The target is L-dopachrome isomerase from Protostomia.

Target sequence: MPTLTINTNLPASSIPNDFLKTTANVVAASLGKPLSYVVVHISPGQLMSFGATDEPCAIANLYSIGCLSPKENKKHSAALFEHIEKVLGIKGNRMYINFIDLPATDVGYSGKTFAG

Starting nanobody, numbered sequentially along the chain: QVQLVESGGGSVQPGESLRLSCQASGRGFSKFDMAWYRQAPGKQRELVARIDWAGATTYGDSAWGRFTISRDNTRNTVYLQMTSLNVEDTAVYYCNGVSGPFDRSSPSKTYWGRGTQVTVSS

Predicted starting complex, target first:
Amino acid sequence: MPTLTINTNLPASSIPNDFLKTTANVVAASLGKPLSYVVVHISPGQLMSFGATDEPCAIANLYSIGCLSPKENKKHSAALFEHIEKVLGIKGNRMYINFIDLPATDVGYSGKTFAG
Amino acid sequence: QVQLVESGGGSVQPGESLRLSCQASGRGFSKFDMAWYRQAPGKQRELVARIDWAGATTYGDSAWGRFTISRDNTRNTVYLQMTSLNVEDTAVYYCNGVSGPFDRSSPSKTYWGRGTQVTVSS
């Protein structure tokens, strides 16, 4: 944990080969979390619209145990929108990122939760 | 503030065993991912073994089958049991700790010990 999920109507062929790695580095750097705990998942080719149009768009969820205060989320939004526009070409007005703070009790790992 | 202090290094002959210990001071040891790295003269520092806060282990190629990492959270200590030592294992061994991924308020922090020398010579 952290986890970034992205759904997009971009075709799979539009996703750069290194997207998962470069995006994981952005997530880790922005949150200050260890890279080895970052998951990035993208689902291309989805049936989606934004503002009732089919132009390139996305919806993303960023899950984290803390480090998602209102002030921090402004930083994460700036970093992620810049990265995604640069590498995928999705304009910032055609994407949402939901920031979802999870208690350590609510995340499973290695047969445990992060609370023990 | 966390400090890591290694012990148990020394000189041994090929084929012998050593057990390294790393004592952590400060709070939150049970939430740290701990590791041993080593650095031989003129070489880059390399991972020997890692044990995360949940007890899962990962071994570097040089340690496979010969070394065992373990931790005791009641004693704030991480261990490296080394067996079948050879001359190529001669290095300074460093304890490493990284605060776990669930620190809610600050970036993860990395801590290094000062190292303990292991010398294997015939």
């Amino acid at each position: 944990m952290p986890t970034l999920t992205i759904n997009t109507n971009l075709p799979a062929s539009s996703i750069p080969n290194d997207f998962l790695k470069t995006t994981a580095n952005v997530v880790a750097a922005s949150l200050g979390k260890p890279l080895s705990y970052v998951v990035v998942h993208i689902s291309p080719g989805q049936l989606m619209s934004f503002g009732a149009t089919d132009e390139p768009c996305a919806i993303a969820n960023l899950y984290s145990i803390g480090c998602l205060s209102p002030k921090e989320n402004k930083k994460h939004s700036a970093a992620l929108f810049e990265h995604i526009e640069k590498v995928l070409g999705i304009k910032g007005n055609r994407m949402y990122i939901n920031f979802i703070d999870l208690p350590a009790t609510d995340v499973g790992y290695s047969g445990k939760t992060f609370a023990g | 503030q966390v400090q890591l202090v290694e012990s148990g290094g020394g000189s041994v002959q090929p084929g012998e065993s050593l057990r390294l210990s790393c004592q952590a001071s400060g709070r939150g040891f049970s939430k740290f991912d701990m590791a041993w790295y080593r650095q031989a003269p003129g070489k880059q520092r390399e991972l020997v073994a890692r044990i995360d806060w949940a007890g899962a282990t990962t071994y570097g190629d040089s340690a496979w089958g010969r070394f065992t990492i373990s931790r005791d959270n009641t004693r704030n200590t991480v261990y490296l049991q080394m067996t079948s030592l050879n001359v190529e294992d001669t290095a300074v061994y460093y304890c490493n700790g990284v605060s776990g991924p669930f620190d809610r308020s600050s970036p993860s922090k990395t801590y290094w010990g000062r190292g303990t020398q292991v010398t294997v010579s015939s």

All structures and binding changes described here are computed predictions, and none has been checked by measurement.

## Design 1: position 108

The binder's Ser108, in CDR3, makes a backbone-to-backbone hydrogen bond with target Gly32 and rests against target Pro34. What does p.Ser108Ala do?

Result: Predicted affinity is essentially unchanged, and the starting nanobody remains the parent, the design to beat. Alanine keeps both contacts, which suggests that the hydroxyl is dispensable.

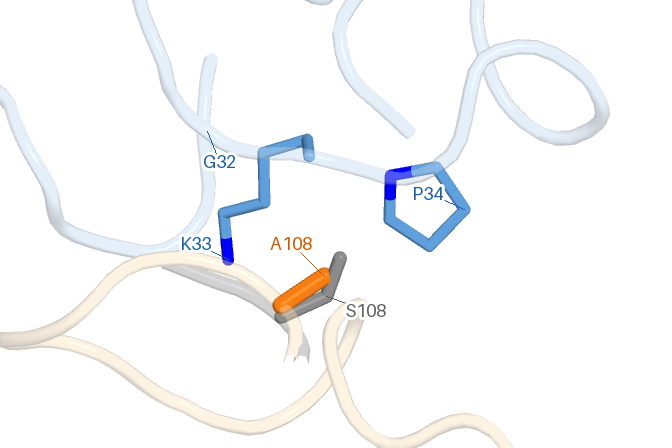
The p.Ser108Ala swap beside target Gly32, Lys33 and Pro34, with the old side chain gray, the new one orange and target residues blue. These views use one predicted model apiece and draw its polar contacts as dashes; a bond that most other predictions lack is treated as absent in the text.

## Design 2: positions 98 and 108

The binder's Val98 only grazes target Pro34, while its Ser108 contacts both Gly32 and Pro34. How do p.Val98Tyr and p.Ser108Phe fare together?

Result: Predicted affinity falls sharply, and no reliable binding arrangement emerges. Two aromatic rings may crowd this target loop, but neither can be blamed individually.

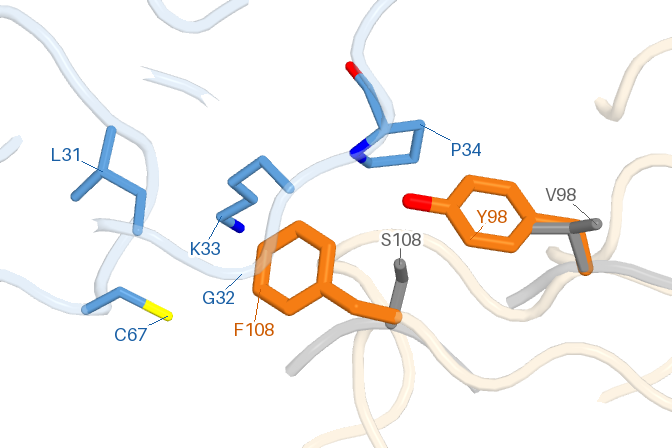
The p.Val98Tyr and p.Ser108Phe swaps laid onto the parent's pose, near target Gly32, Lys33 and Pro34.

## Design 3: position 103

The binder's Asp103 hydrogen-bonds through its backbone to target Lys33. What follows when p.Asp103Asn removes its charge?

Result: This design comes out ahead in the prediction and becomes the parent. Asparagine makes the same backbone bond, so the contacts do not explain the gain. A neutral amide may simply suit the surroundings better.

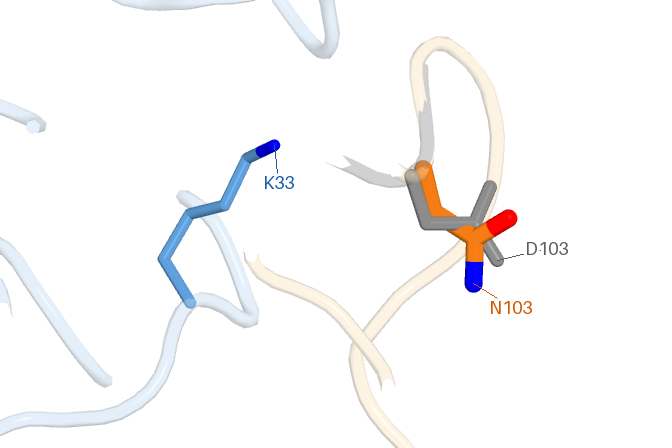
The p.Asp103Asn swap beside target Lys33.

## Design 4: position 52

In CDR2, the binder's Asp52 hydrogen-bonds to target Tyr109. Can threonine fill that role in p.Asp52Thr?

Result: The swap is expected to hurt badly, and the binder's placement becomes uncertain. Threonine can form hydrogen bonds, but it probably lacks the reach or the charge of a carboxylate.

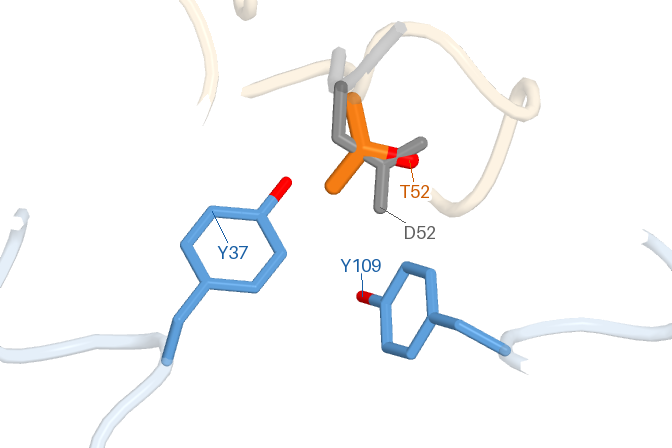
The p.Asp52Thr swap near target Tyr37 and Tyr109.

## Design 5: positions 104 and 108

The binder's Arg104 lies against target Ile65 and Gly66, forms a salt bridge with target Asp101, and hydrogen-bonds to the backbones of target Cys67 and Leu102. Binder Ser108 contacts target Gly32 and Pro34. What happens with p.Arg104Lys and p.Ser108Leu?

Result: The pair lands far behind in the prediction, without a trustworthy pose. Lysine keeps the charge but lacks arginine's spread of hydrogen-bond donors, and leucine adds bulk. Either could be responsible.

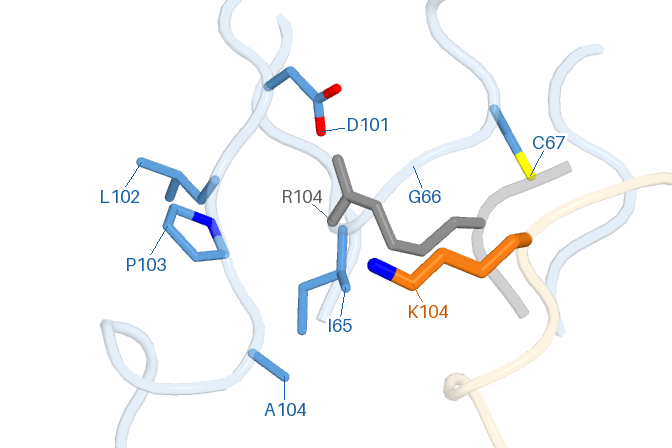
The p.Arg104Lys swap near target Ile65, Gly66, Cys67, Asp101 and Leu102.

## Design 6: position 50

The binder's Arg50, in CDR2, has no consistent contact with the target. Does p.Arg50Lys matter?

Result: Predicted affinity holds about level, and the parent stays. Lysine just brushes target Ser36, so this position seems peripheral enough to accept either basic residue.

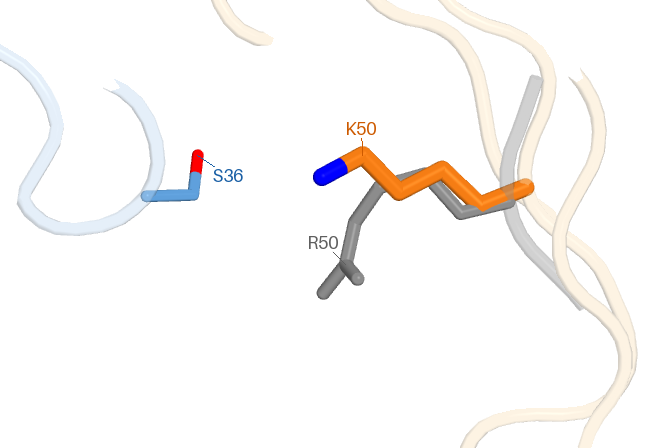
The p.Arg50Lys swap near target Ser36.

## Design 7: position 100

The binder's Gly100, in CDR3, makes only slight contact with target Lys33 and Pro34. What comes of giving it a side chain with p.Gly100Lys?

Result: Predicted affinity drops steeply, and the complex cannot be modelled with confidence. Such light contacts do not explain the loss. The loop may need glycine's backbone freedom, or may have no room for lysine.

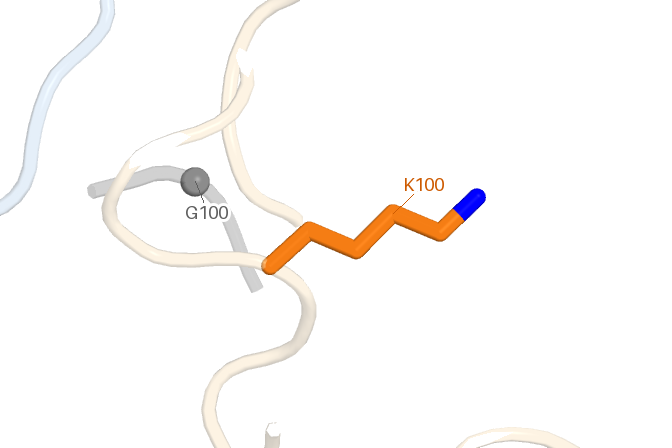
The p.Gly100Lys swap, with no target residue close enough to be drawn.

## Design 8: positions 54 and 104

In the parent, binder Ala54 leans on target Tyr109, and binder Arg104 pairs with target Asp101. How does the interface respond to p.Ala54Gly with p.Arg104Asp?

Result: Together they are expected to hurt severely, and no dependable pose appears. Aspartate would put like charges where the salt bridge was, and glycine removes a packing methyl group. Their effects cannot be separated.

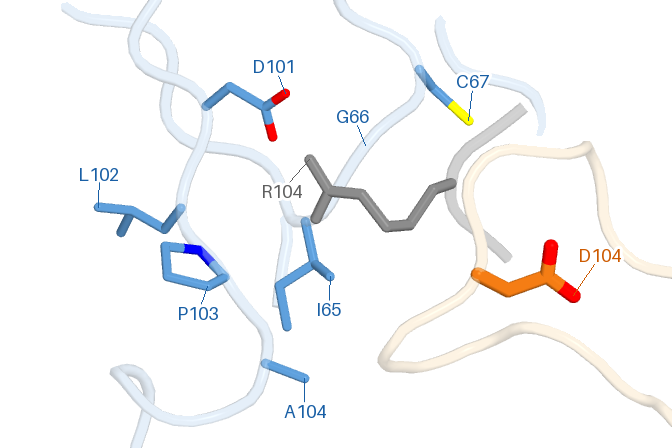
The p.Arg104Asp swap near target Ile65, Gly66, Cys67, Asp101 and Leu102.

## Design 9: position 104

The binder's Arg104 combines packing against target Ile65 and Gly66 with polar bonds to target Cys67, Asp101 and Leu102. What does an aromatic ring offer in p.Arg104Tyr?

Result: The prediction puts this design far behind. Tyrosine still touches Ile65 and keeps the backbone bond with Cys67, but the Gly66 contact, the salt bridge and the Leu102 bond disappear. Bulk apparently cannot replace arginine's charged tip.

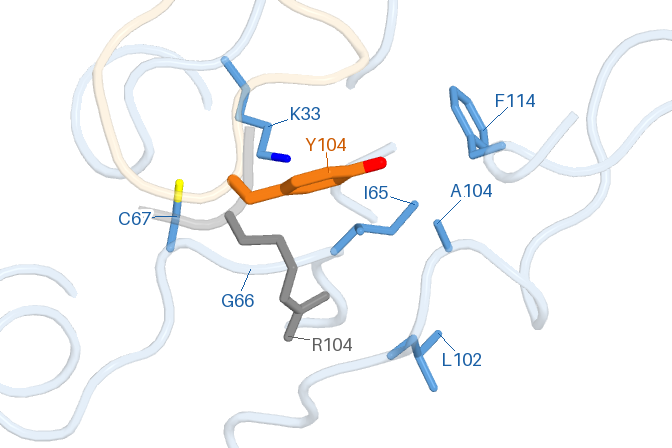
The p.Arg104Tyr swap near target Ile65, Gly66, Cys67 and Leu102.

## Design 10: position 33

The binder's Asp33, in CDR1, both touches and hydrogen-bonds to Tyr37 on a target helix. How does the nonpolar p.Asp33Ile compare?

Result: There is a large fall in predicted affinity, and the binding mode is left in doubt. Isoleucine's side chain cannot accept a hydrogen bond, so the tyrosine probably loses a polar partner.

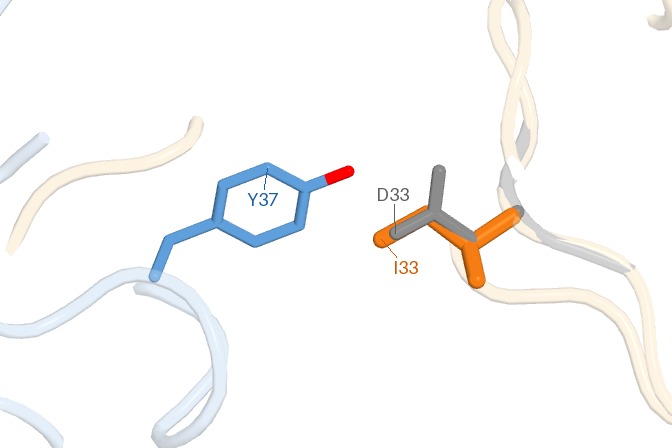
The p.Asp33Ile swap laid onto the parent's pose, beside target Tyr37.

## Design 11: position 107

The ring of binder Pro107 sits against target Gly32. What is the effect of p.Pro107Thr?

Result: It is expected to hurt a great deal. Threonine hardly reaches Gly32. Proline probably provides both a close fit and a stiff backbone that holds CDR3 in shape.

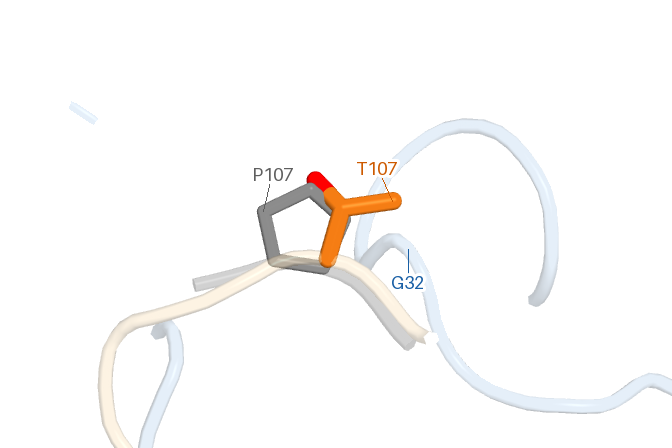
The p.Pro107Thr swap beside target Gly32.

## Design 12: position 106

The binder's Ser106 has only a glancing contact with target Cys67. What does the much longer side chain of p.Ser106Arg bring?

Result: The prediction is about even, so the swap is not kept. Arginine makes the same faint contact, and its extra length probably extends into solvent.

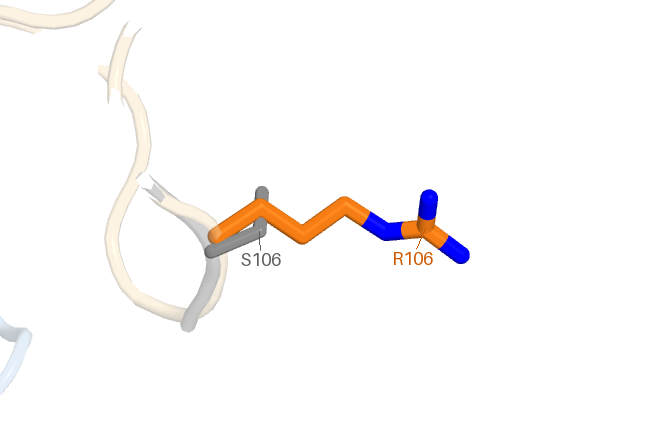
The p.Ser106Arg swap, with no target residue close enough to be drawn.

## Design 13: positions 52 and 101

Binder Asp52 hydrogen-bonds to target Tyr109. Binder Pro101 bonds through its backbone to target Lys33 and nestles against target Pro34, Tyr37 and Phe114. Where do p.Asp52Glu and p.Pro101Ile lead?

Result: Predicted affinity rises, and both swaps pass into the new parent. Glutamate keeps the Tyr109 bond and now packs against that residue too. Isoleucine keeps proline's contacts except Phe114, while binder Trp53 loses its bond to target Tyr37 and its packing with target Tyr109 and Lys112. The longer carboxylate side chain may fit better, but neither swap is tested alone.

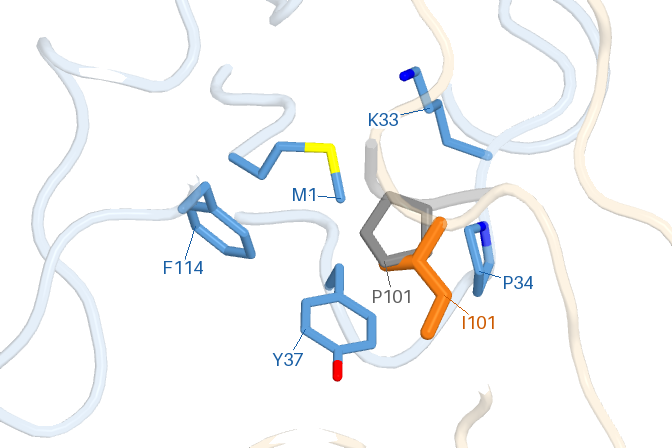
The p.Pro101Ile swap near target Met1, Lys33, Pro34, Tyr37 and Phe114.

## Design 14: position 108

In this parent, binder Ser108 hydrogen-bonds to the backbone of target Gly32 and touches target Pro34. How does p.Ser108Asn fit?

Result: It comes out behind in the prediction. Asparagine keeps the backbone-to-backbone bond and Pro34 contact and adds packing with target Lys33, but loses serine's additional bond to Gly32. Elsewhere, binder Trp53 regains its bond to target Tyr37, binder Ile101 reaches target Phe114, and binder Phe102 leaves target Ile65. Since alanine is tolerated, extra size shifting the loop is a likelier cause than the missing hydroxyl.

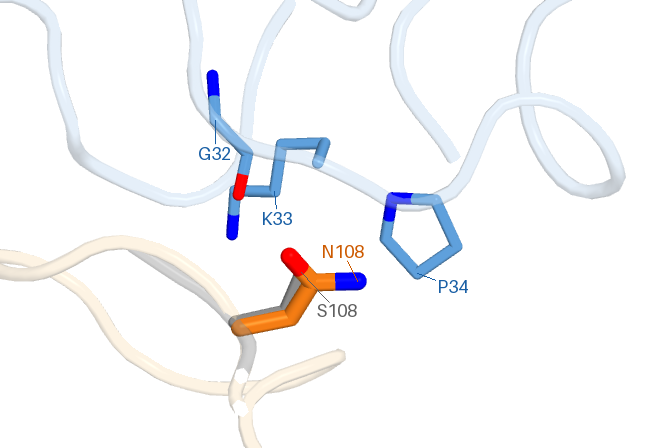
The p.Ser108Asn swap beside target Gly32, Lys33 and Pro34.

## Design 15: position 104

Binder Arg104 now lies against target Gly66 and retains its bonds to target Cys67, Asp101 and Leu102. What does a small polar residue do in p.Arg104Ser?

Result: Predicted affinity falls a long way. Of those contacts, only the backbone bond with Cys67 survives, and binder Ile101 also loses touch with target Pro34. As with tyrosine, the loss of arginine's polar network is the likely cause.

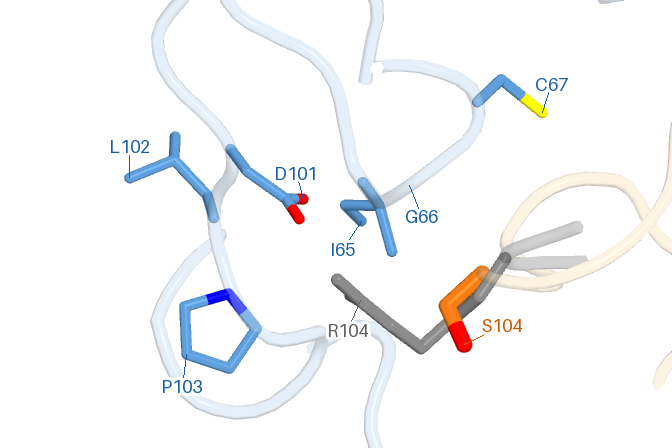
The p.Arg104Ser swap near target Gly66, Cys67, Asp101 and Leu102.

## Design 16: positions 53 and 101

Binder Trp53 rests on target Phe114, while binder Ile101 contacts target Lys33, Pro34 and Tyr37. What do p.Trp53Phe and p.Ile101Phe make of this aromatic patch?

Result: The design finishes far behind in the prediction. Yet Phe53 touches target Tyr37, Tyr109 and Phe114, and Phe101 adds target Phe114 to isoleucine's contacts. The added contacts do not account for the loss, and either swap could be its source.

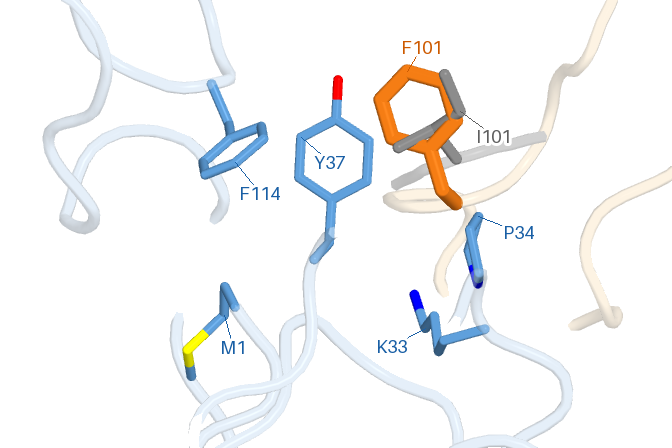
The p.Ile101Phe swap near target Met1, Lys33, Pro34, Tyr37 and Phe114.

## Design 17: position 54

In the current parent, binder Ala54 only skims target Lys112. What happens when p.Ala54Ile enlarges it?

Result: The swap is expected to help and is kept. Isoleucine settles against target Tyr109, Ser110 and Lys112, probably covering loop surface that alanine is too short to reach.

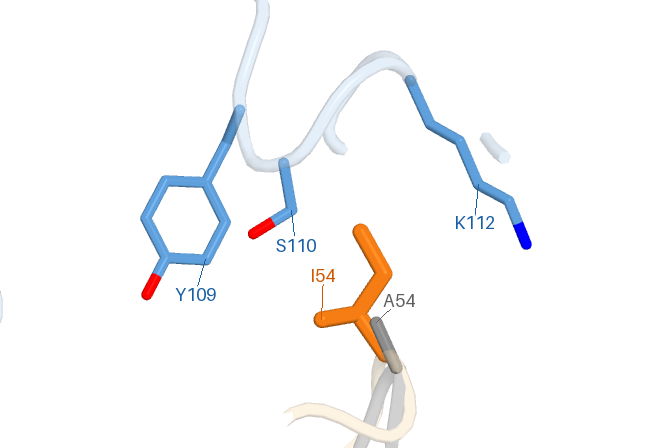
The p.Ala54Ile swap beside target Tyr109, Ser110 and Lys112.

## What the predictions favor

Design 17 is the best overall, carrying p.Asp52Glu, p.Ala54Ile, p.Pro101Ile and p.Asp103Asn. Its predicted affinity is far above that of the starting nanobody, and its interface is modelled with confidence.

Final sequence: QVQLVESGGGSVQPGESLRLSCQASGRGFSKFDMAWYRQAPGKQRELVARIEWIGATTYGDSAWGRFTISRDNTRNTVYLQMTSLNVEDTAVYYCNGVSGIFNRSSPSKTYWGRGTQVTVSS

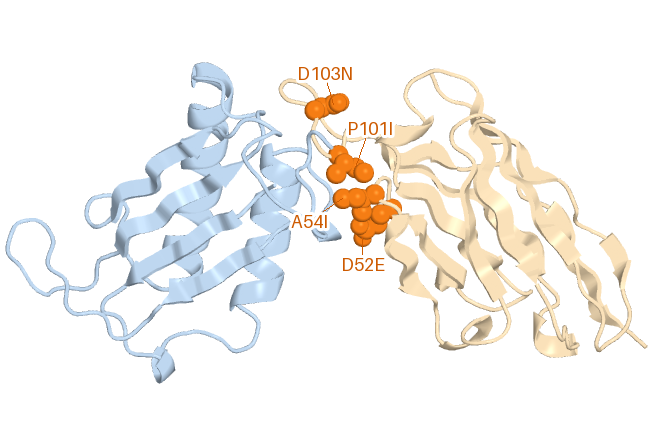
The final complex, with the target pale blue, the binder pale orange and the side chains that differ from the start as orange spheres.

The predictions favor a binder whose CDR3 carries much of the interface. They call for arginine at 104 to engage target Asp101 and the Leu102 backbone, glycine at 100, proline at 107, and a small residue at 108 against target Gly32 and Pro34. Neutral asparagine is preferred at binder position 103. Binder Ile101 lies against target Pro34 and Tyr37, and binder Phe102, never varied, covers target Ile65 and Phe114.

In CDR1 and CDR2, the predictions favor carboxylates facing the target's tyrosines: binder Asp33 for Tyr37, and binder Glu52 or Asp52 for Tyr109. Binder Trp53 rests on target Phe114, and a larger aliphatic residue at binder position 54 suits the target loop from Tyr109 to Lys112. Binder positions 50 and 106 look tolerant.

The changes to avoid, by these predictions, are replacing the binder's Arg104, removing its carboxylate at 33 or 52, giving up Gly100 or Pro107, enlarging position 108, and putting phenylalanine at both 53 and 101.